Antibody variants against the molybdopterin synthase sulfur carrier subunit

The target is the vertebrate molybdopterin synthase sulfur carrier subunit: MNTEVTVLYFAKSAELTGVKSEIIRVNSELTSLQLWQELEHKHPKLSAVREQVVLAVRREYVSVGEQVVRLRHGDEVAVIPPLSGG

The starting antibody Fv, its heavy (HC) and light (LC) chains each numbered sequentially: VH: EVQLVQSGAEVKKPGASVKVSCKASGYINTRRAIHWVRQAPGQGLEWIGGILMAFGYPKYRQKFQGRVTMTADTSTSTVYMELSSLRSEDTAVYYCARLGPTADEPDNPDAEDVWGQGTLVTVSS VL: DVQVTQSPSSLSASVGDRVTITCRSSQSLDEFGGLNFLSWYLHKPGKAPQLLIYEISNRYSGVPDRFSGSGSGTDFTLTISSLQPEDFATYYCMQELLITLTFGQGTKVEIK

Predicted complex (target, then binder):
């Protein structure tokens, strides 16, 4: 079942995508890896941060992997690369 | 229902280190942050840092960078905060917390606002 | 680096008074949608902080209806419509942006 969510890109991920936010349509229940793959398909340069990125939804934080993420229409998903040095 | 249970009070001399534990009783969602907040006598609440248990990723307030280390042991549902090079100004009650709820999930038991009972750390000569 | 400023720092009031505390943040809550949260806490010595209001205006479970929160953008208000004896405490607004918490400096409400 597909739903629309807003993706918010922070720091390096905003540089790699060229946008700060966008709306995407994805399955309402998917793994964090599947979600990441949707973003990476749309923005191939995101591969540069894949191993370090954290995804946040409604105060839950997940790495890219097998964790199932349940999304609702209008949810916001933060893409948080680990950071700048210092 | 989750409770956060902290280790007991500590008395330390200046220059020493203290390590405070915070154990979740029952199930805790490791994808939520656990925060450390302190209050020194006559002062307000001060955030020290937080840690994502599932990753072991801490984030520290800049003031404490270099003196604080936060770690997590998911097998025991316990987080730790170690503060080194203690000074008299570090005398405070230290709290751990998992914050909640959000407006779209007000009745979710995993979204409750939960605070540990506090750990008094006294730094004196 | 979010800064949160409360006003006033302290106030004296009597039982039955209407109390208003304001909070200003350097980081608008409009900028990060559902990742940026503003809450109000009550704190008494010897006890853990107690959540009163979450997400600006929602009363936490068990909180009396004399407590209300309002505001938007960078400016927020906690109102106690009729102060009770148990309400003499220090009140904090707190902004959570992702993992980072920022507390205001606190407002001590004292008995007149």
């Amino acid at each position: 079942m597909n739903t629309e969510v807003t993706v918010l890109y922070f720091a390096k991920s905003a540089e790699l995508t060229g946008v700060k936010s966008e709306i995407i349509r994805v399955n309402s229940e998917l793994t964090s890896l599947q979600l990441w793959q949707e973003l990476e398909h749309k923005h191939p340069k995101l591969s540069a941060v894949r191993e370090q990125v954290v995804l946040a939804v409604r105060r839950e934080y997940v790495s890219v992997g097998e964790q199932v993420v349940r999304l609702r229409h209008g949810d916001e998903v933060a893409v948080i690369p680990p950071l700048s040095g210092g | 229902e989750v409770q956060l249970v902290q280790s007991g009070a500590e008395v330390k001399k200046p220059g020493a280190s203290v390590k405070v534990s915070c154990k979740a009783s029952g199930y805790i969602n490791t994808r939520r942050a656990i925060h450390w907040v302190r209050q020194a006598p006559g002062q307000g609440l001060e955030w020290i840092g937080g840690i994502l248990m599932a990753f072991g990723y801490p984030k520290y307030r800049q003031k404490f960078q270099g003196r604080v280390t936060m770690t997590a042991d998911t097998s025991t549902s316990t987080v730790y905060m170690e503060l080194s090079s203690l000074r008299s100004e570090d005398t405070a009650v230290y709290y751990c917390a998992r914050l909640g709820p959000t407006a779209d999930e007000p009745d979710n038991p995993d979204a409750e606002d939960v605070w540990g009972q506090g750990t008094l750390v006294t730094v004196s000569s | 680096d979010v800064q949160v400023t409360q006003s006033p720092s302290s106030l004296s009031a009597s039982v039955g008074d209407r109390v208003t505390i304001t909070c200003r943040s350097s980081q608008s809550l409009d900028e990060f949608g559902g990742l940026n949260f503003l809450s109000w806490y009550l704190h008494k010595p010897g006890k853990a902080p107690q959540l009163l209001i979450y997400e600006i205006s929602n009363r936490y479970s068990g909180v009396p209806d004399r407590f209300s929160g309002s505001g938007s953008g960078t400016d927020f208000t906690l109102t106690i419509s009729s102060l009770q004896p148990e309400d003499f405490a220090t009140y904090y607004c707190m902004q959570e942006l992702l993992i980072t918490l920022t507390f205001g400096q606190g407002t001590k409400v004292e008995i007149k």

All structures and effects on binding here are computed estimates, and none has been tested in the lab.

What HC F55I does to predicted binding is strengthen it greatly. In CDR-H2, the phenylalanine rests against target residues V54, Y61, V62 and S63 (residues without a chain label are the target's). Isoleucine keeps all but Y61. Meanwhile HC R31 trades its E60 salt bridge and Q67 contact for a hydrogen bond to the V68 backbone. A smaller, branched side chain may fit this largely hydrophobic patch more comfortably. The mutant becomes the incumbent, the best design so far and the base for further edits.

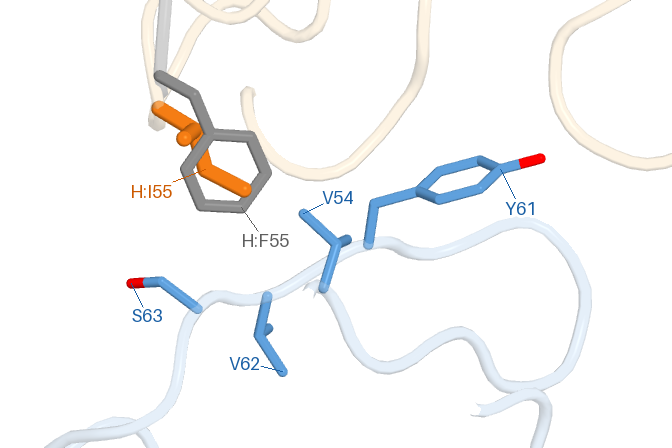
HC F55I, with the old side chain gray, the new one orange, and target residues V54, Y61, V62 and S63 blue. Here and below, any dashes link polar atoms that lie close in one sampled model; the text counts only contacts that most of the models share.

The predicted affinity conferred by HC R31S trails that of the incumbent. Serine preserves this CDR-H1 position's contact with E60 and its backbone-to-backbone hydrogen bond with Y61, but gives up V62 and V68 while bonding to Q67. Those changes alone do not settle why it does worse. Arginine stays.

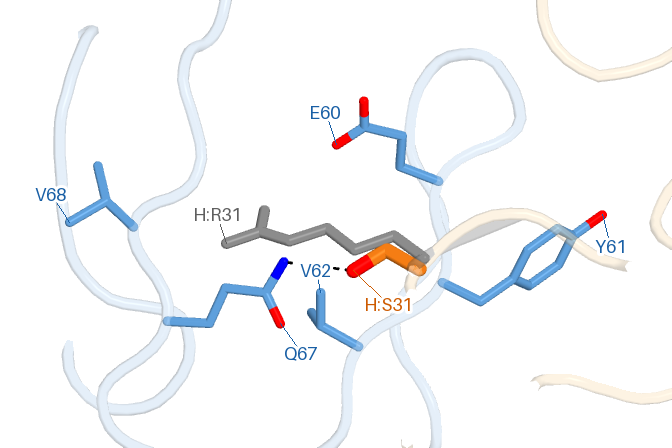
HC R31S with target residues E60, Y61, V62, Q67 and V68.

Relative to the incumbent, LC L35F is expected to bind better. The CDR-L1 leucine touches L8, F10 and A78. Phenylalanine lets go of F10 but adds A56, E76 and V77, suggesting that a broad, flat ring covers these strands more fully. The edit is carried forward.

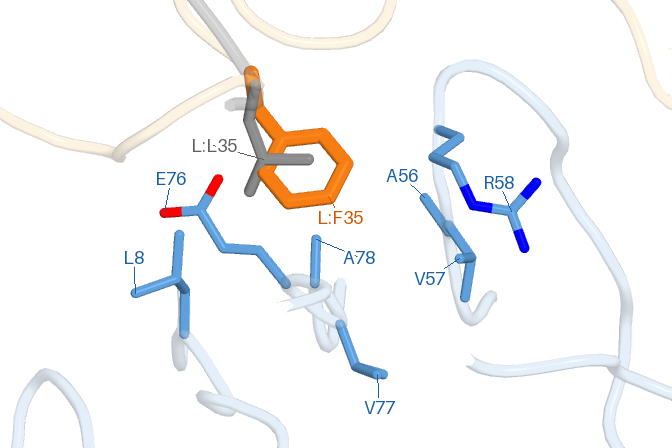
LC L35F with target residues including L8, A56, E76, V77 and A78.

LC L98I versus the incumbent is a predicted tie. Both isomers sit against F10 and I80 from CDR-L3, although a backbone hydrogen bond to Y61 disappears with isoleucine. Hydrophobic contact may matter more here than where the side chain branches. Leucine is retained.

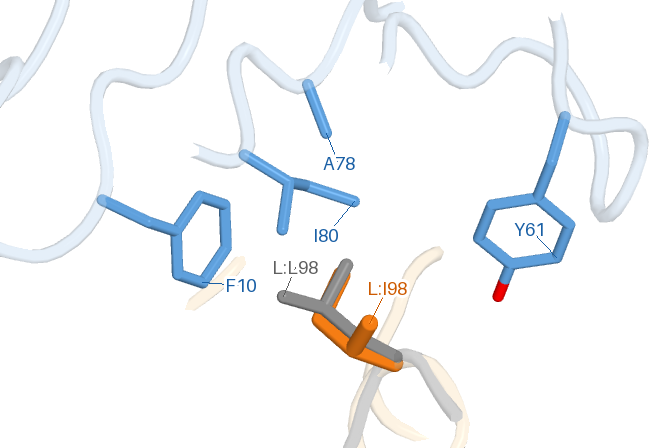
LC L98I with target residues F10, Y61, A78 and I80.

The modeled effect of HC T102D on binding is negligible. Threonine in CDR-H3 leans on R59, whereas aspartate only grazes R58, and HC E105 loses its salt bridge to R58. An added negative charge near arginines looks attractive, but it forms no new ion pair here, and the edit is set aside.

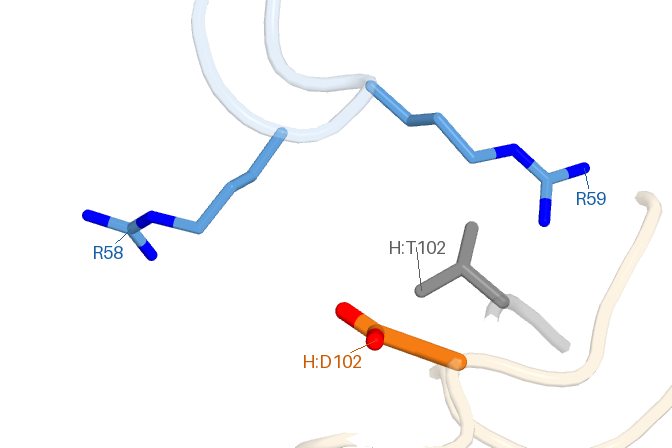
HC T102D with target residues R58 and R59.

What HC R32Y + HC Y57F does to predicted binding is weaken it. HC R32 hydrogen-bonds to the R59 backbone, while its tyrosine replacement finds no lasting contact. The antibody adopts a different pose, in which HC position 57 goes from skimming V54 and P81 through L83 to lying against R59, E60 and Y61, with a backbone hydrogen bond to Y61. Neither edit can be blamed separately, and both are dropped.

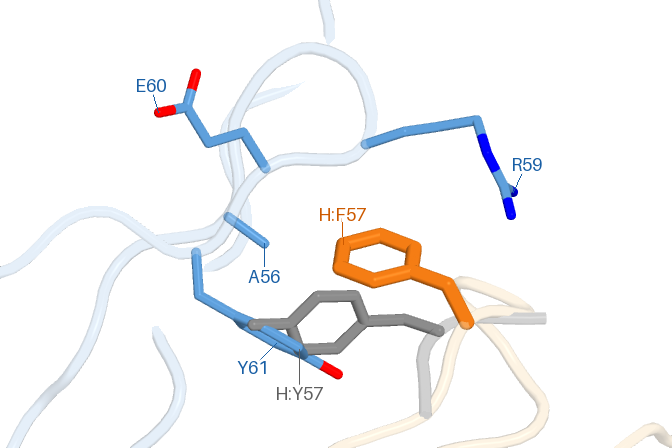
HC Y57F with target residues A56, R59, E60 and Y61, the old binder superimposed on the new pose.

The predicted affinity conferred by HC R31W + LC F35I falls far below the incumbent's. The edits replace both the arginine beside E60 and V62 and the ring that spans L8, A56 and A78. The mutant cannot be placed reliably on the target, so there are no new contacts to explain the loss or divide it between the edits. Neither is kept.

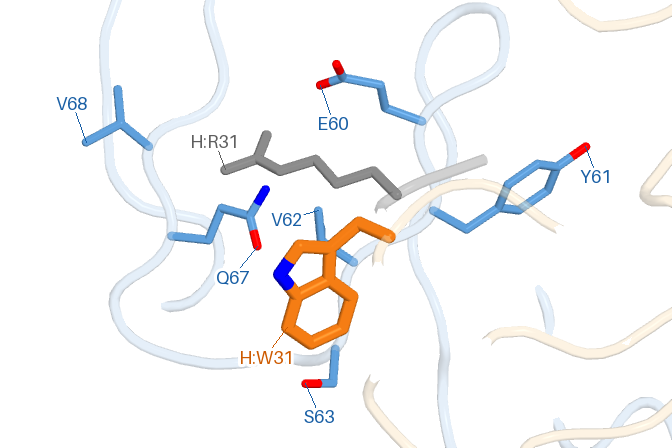
HC R31W with target residues E60 through S63, Q67 and V68.

Relative to the incumbent, HC E105D is expected to bind about the same. The CDR-H3 glutamate forms salt bridges with R58 and R72, and the shorter aspartate holds only R72. The R58 bridge therefore seems dispensable while the other remains. Glutamate stays.

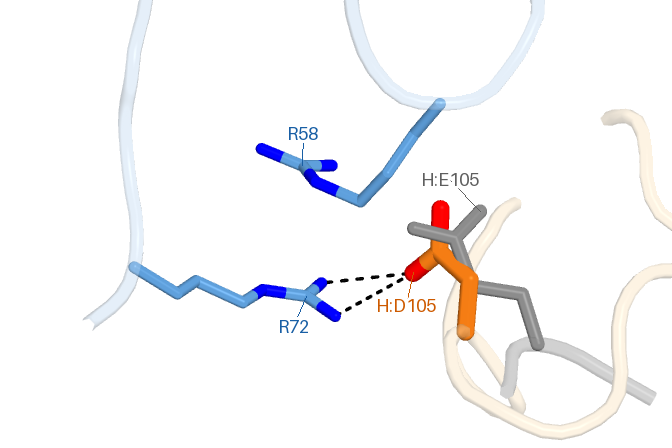
HC E105D with target residues R58 and R72.

HC R31S + HC L99G versus the incumbent comes out far weaker in the prediction. HC position 31 loses its hold on E60, Y61, V62 and V68, and glycine removes the CDR-H3 leucine's faint contact with R59. The pose shifts, and the hydrogen bond from HC N29 to E60 also goes. Serine alone is unfavorable in an earlier background, and glycine may compound that by loosening the loop. The pair is discarded.

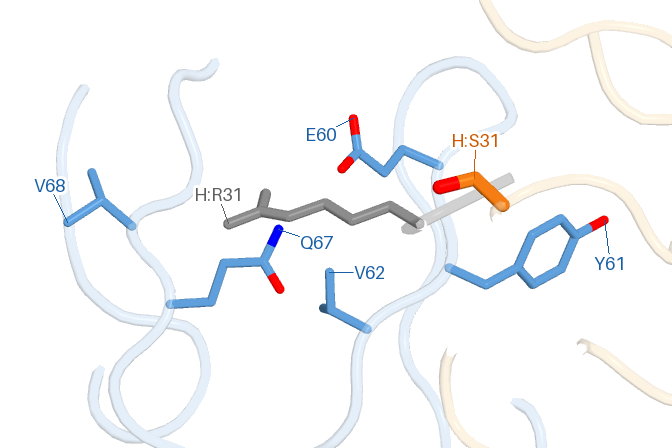
HC R31S with target residues E60, Y61, V62, Q67 and V68.

The effect of HC D110E + LC G33S is to leave computed binding about where it is. Neither acid at HC position 110 engages the target consistently. In CDR-L1, glycine brushes L8 and E76, while serine makes a backbone hydrogen bond to E76. That bond comes with no evident net benefit, and the incumbent stands.

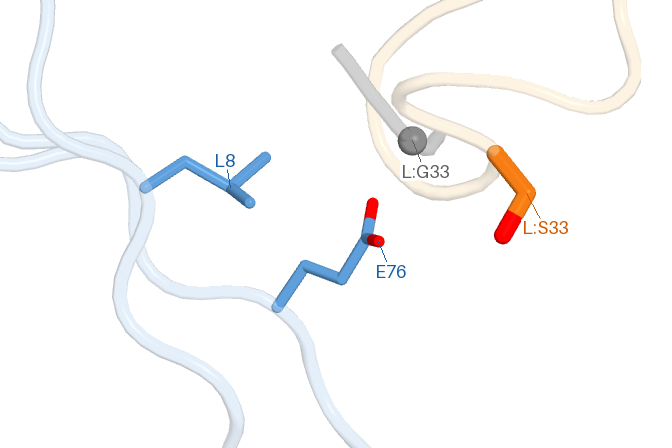
LC G33S with target residues L8 and E76.

What HC R32D does to modeled binding is weaken it. The CDR-H1 arginine lies close to the positive R59, so reversing its charge might seem helpful. But aspartate loses the hydrogen bond to the R59 backbone and sits near the negative E60, while LC F37 also parts from R59. The edit probably swaps one repulsion for another and sacrifices useful contacts. Arginine remains.

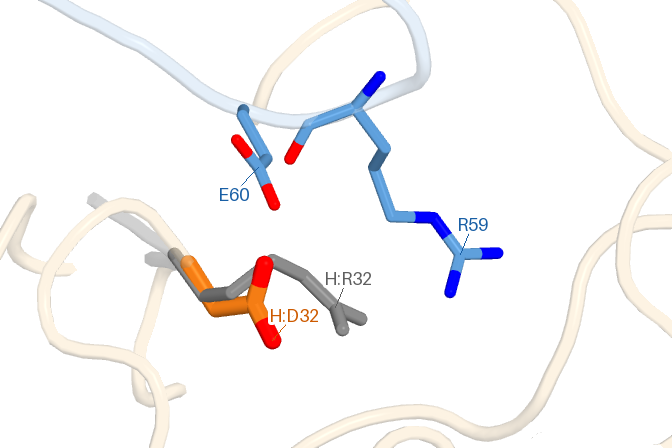
HC R32D with target residues R59 and E60.

The predicted affinity conferred by LC G33K roughly equals the incumbent's. Like serine, lysine replaces glycine's glancing contacts with a backbone hydrogen bond to E76, and its charge forms no salt bridge there. HC R31 gains one with E60, without evident reward. LC position 33 appears tolerant, and glycine is kept.

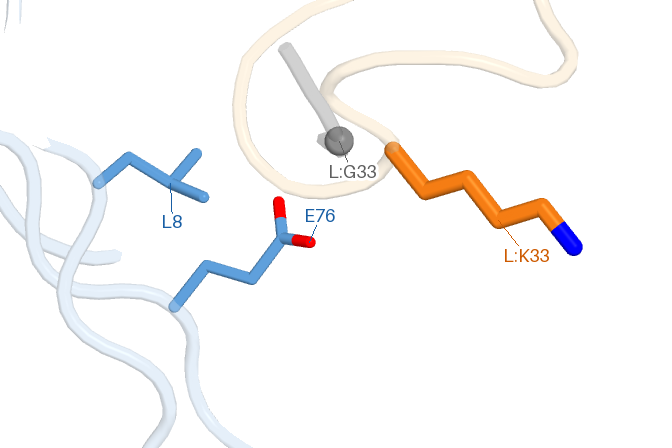
LC G33K with target residues L8 and E76.

Relative to the incumbent, HC R31K + HC Y57K is expected to bind similarly. Lysine at HC position 31 preserves the contacts with E60, Y61 and V62 but loses the V68 hydrogen bond. At HC position 57, lysine exchanges tyrosine's light contacts for a hydrogen bond to the Q52 backbone. The edits may each be neutral or may offset each other, and neither is adopted.

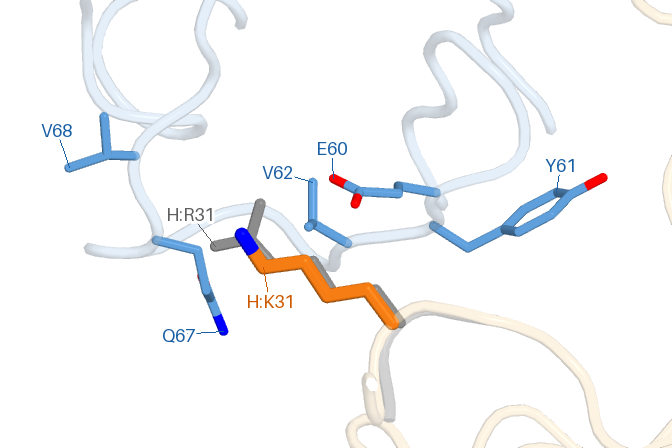
HC R31K with target residues E60, Y61, V62, Q67 and V68.

HC G100I versus the incumbent is computed to be about equivalent. The CDR-H3 glycine hardly reaches R59, whereas isoleucine makes a backbone hydrogen bond to it. Further along the loop, HC E105 settles against R58 but loses its R72 salt bridge, so gain and loss may cancel. Glycine stays.

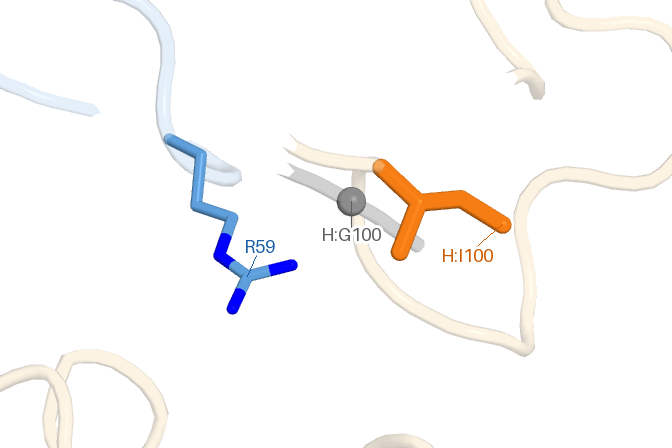
HC G100I with target residue R59.

The predicted effect of HC L52V + HC P58T is improved binding over the incumbent. Both edits lie in CDR-H2. Valine touches Y61 as leucine does, and neither residue at HC position 58 has a stable target contact. Around them, HC I55 exchanges S63 for Y61, and LC I99 switches from resting against Y61 to making a backbone hydrogen bond with it. The gain may reflect a better fit around that tyrosine, though it cannot be assigned to either edit alone. Both are carried forward.

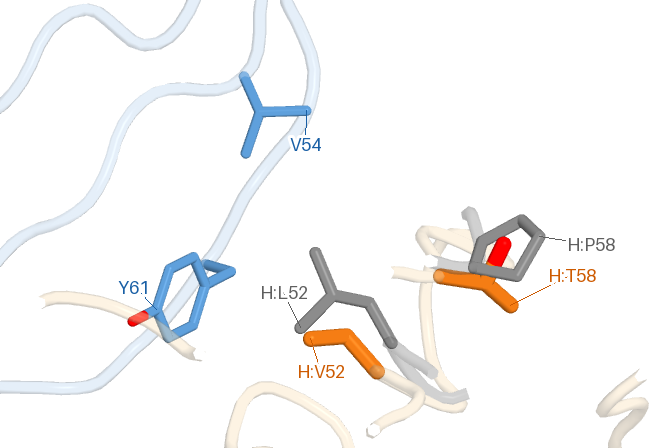
HC L52V + HC P58T with target residues V54 and Y61.

What HC R31N does to predicted binding is leave it much as it is. Asparagine gives up arginine's contacts with E60, V62 and V68, keeps the backbone pairing with Y61, and adds hydrogen bonds to Q67 and the Y61 backbone. That additional bond to Y61, which serine lacks, may explain why this short side chain is tolerated, although the backgrounds differ. The incumbent is unchanged.

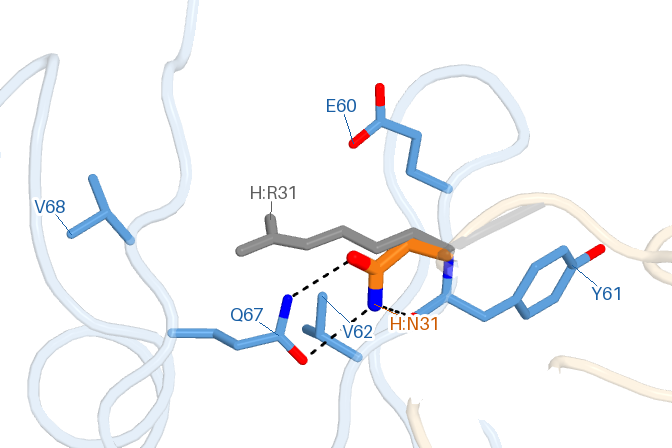
HC R31N with target residues E60, Y61, V62, Q67 and V68.

The best design overall carries HC L52V + HC F55I + HC P58T + LC L35F. Its interface is modeled with confidence, and it is predicted to bind far better than the start.

Its sequence is: VH: EVQLVQSGAEVKKPGASVKVSCKASGYINTRRAIHWVRQAPGQGLEWIGGIVMAIGYTKYRQKFQGRVTMTADTSTSTVYMELSSLRSEDTAVYYCARLGPTADEPDNPDAEDVWGQGTLVTVSS VL: DVQVTQSPSSLSASVGDRVTITCRSSQSLDEFGGFNFLSWYLHKPGKAPQLLIYEISNRYSGVPDRFSGSGSGTDFTLTISSLQPEDFATYYCMQELLITLTFGQGTKVEIK

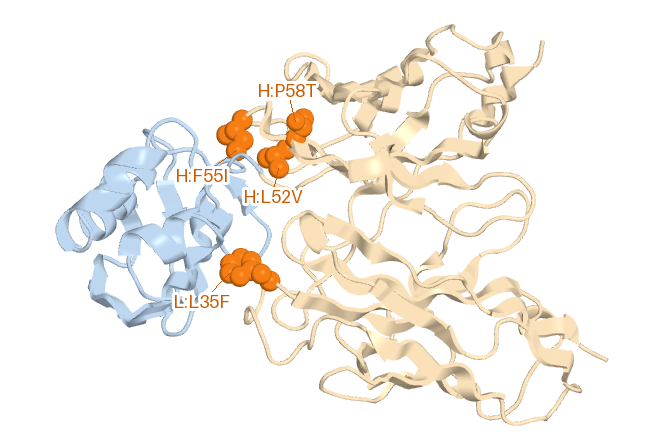
The whole final complex, with the target pale blue, the binder pale orange, and side chains that differ from the start as orange spheres.

Against this target, the predictions favor hydrophobic side chains sized to each patch. The strand surface around L8, A56, V77 and A78 prefers phenylalanine to leucine at LC position 35, while V54 and V62 prefer isoleucine to phenylalanine at HC position 55. Valine at HC position 52 suits Y61, at least together with HC T58. LC F32 covers F10, and either leucine or isoleucine at LC position 98 serves for F10 and I80.

On the polar side, the favored designs pair the backbone of HC position 31 with Y61, using arginine or asparagine, or lysine in the company of HC Y57K. They keep HC N29 bonded to E60, HC R32 beside R59 despite the like charge, LC E96 in a salt bridge with R59, and an acid at HC position 105 facing R58 or R72.

The predictions argue against serine at HC position 31, aspartate at HC position 32, and the combinations that disturb the pose: HC R32Y + HC Y57F, HC R31W + LC F35I, and HC R31S + HC L99G. They also give little reason to add charge at HC position 102 or LC position 33, where modeled binding hardly responds.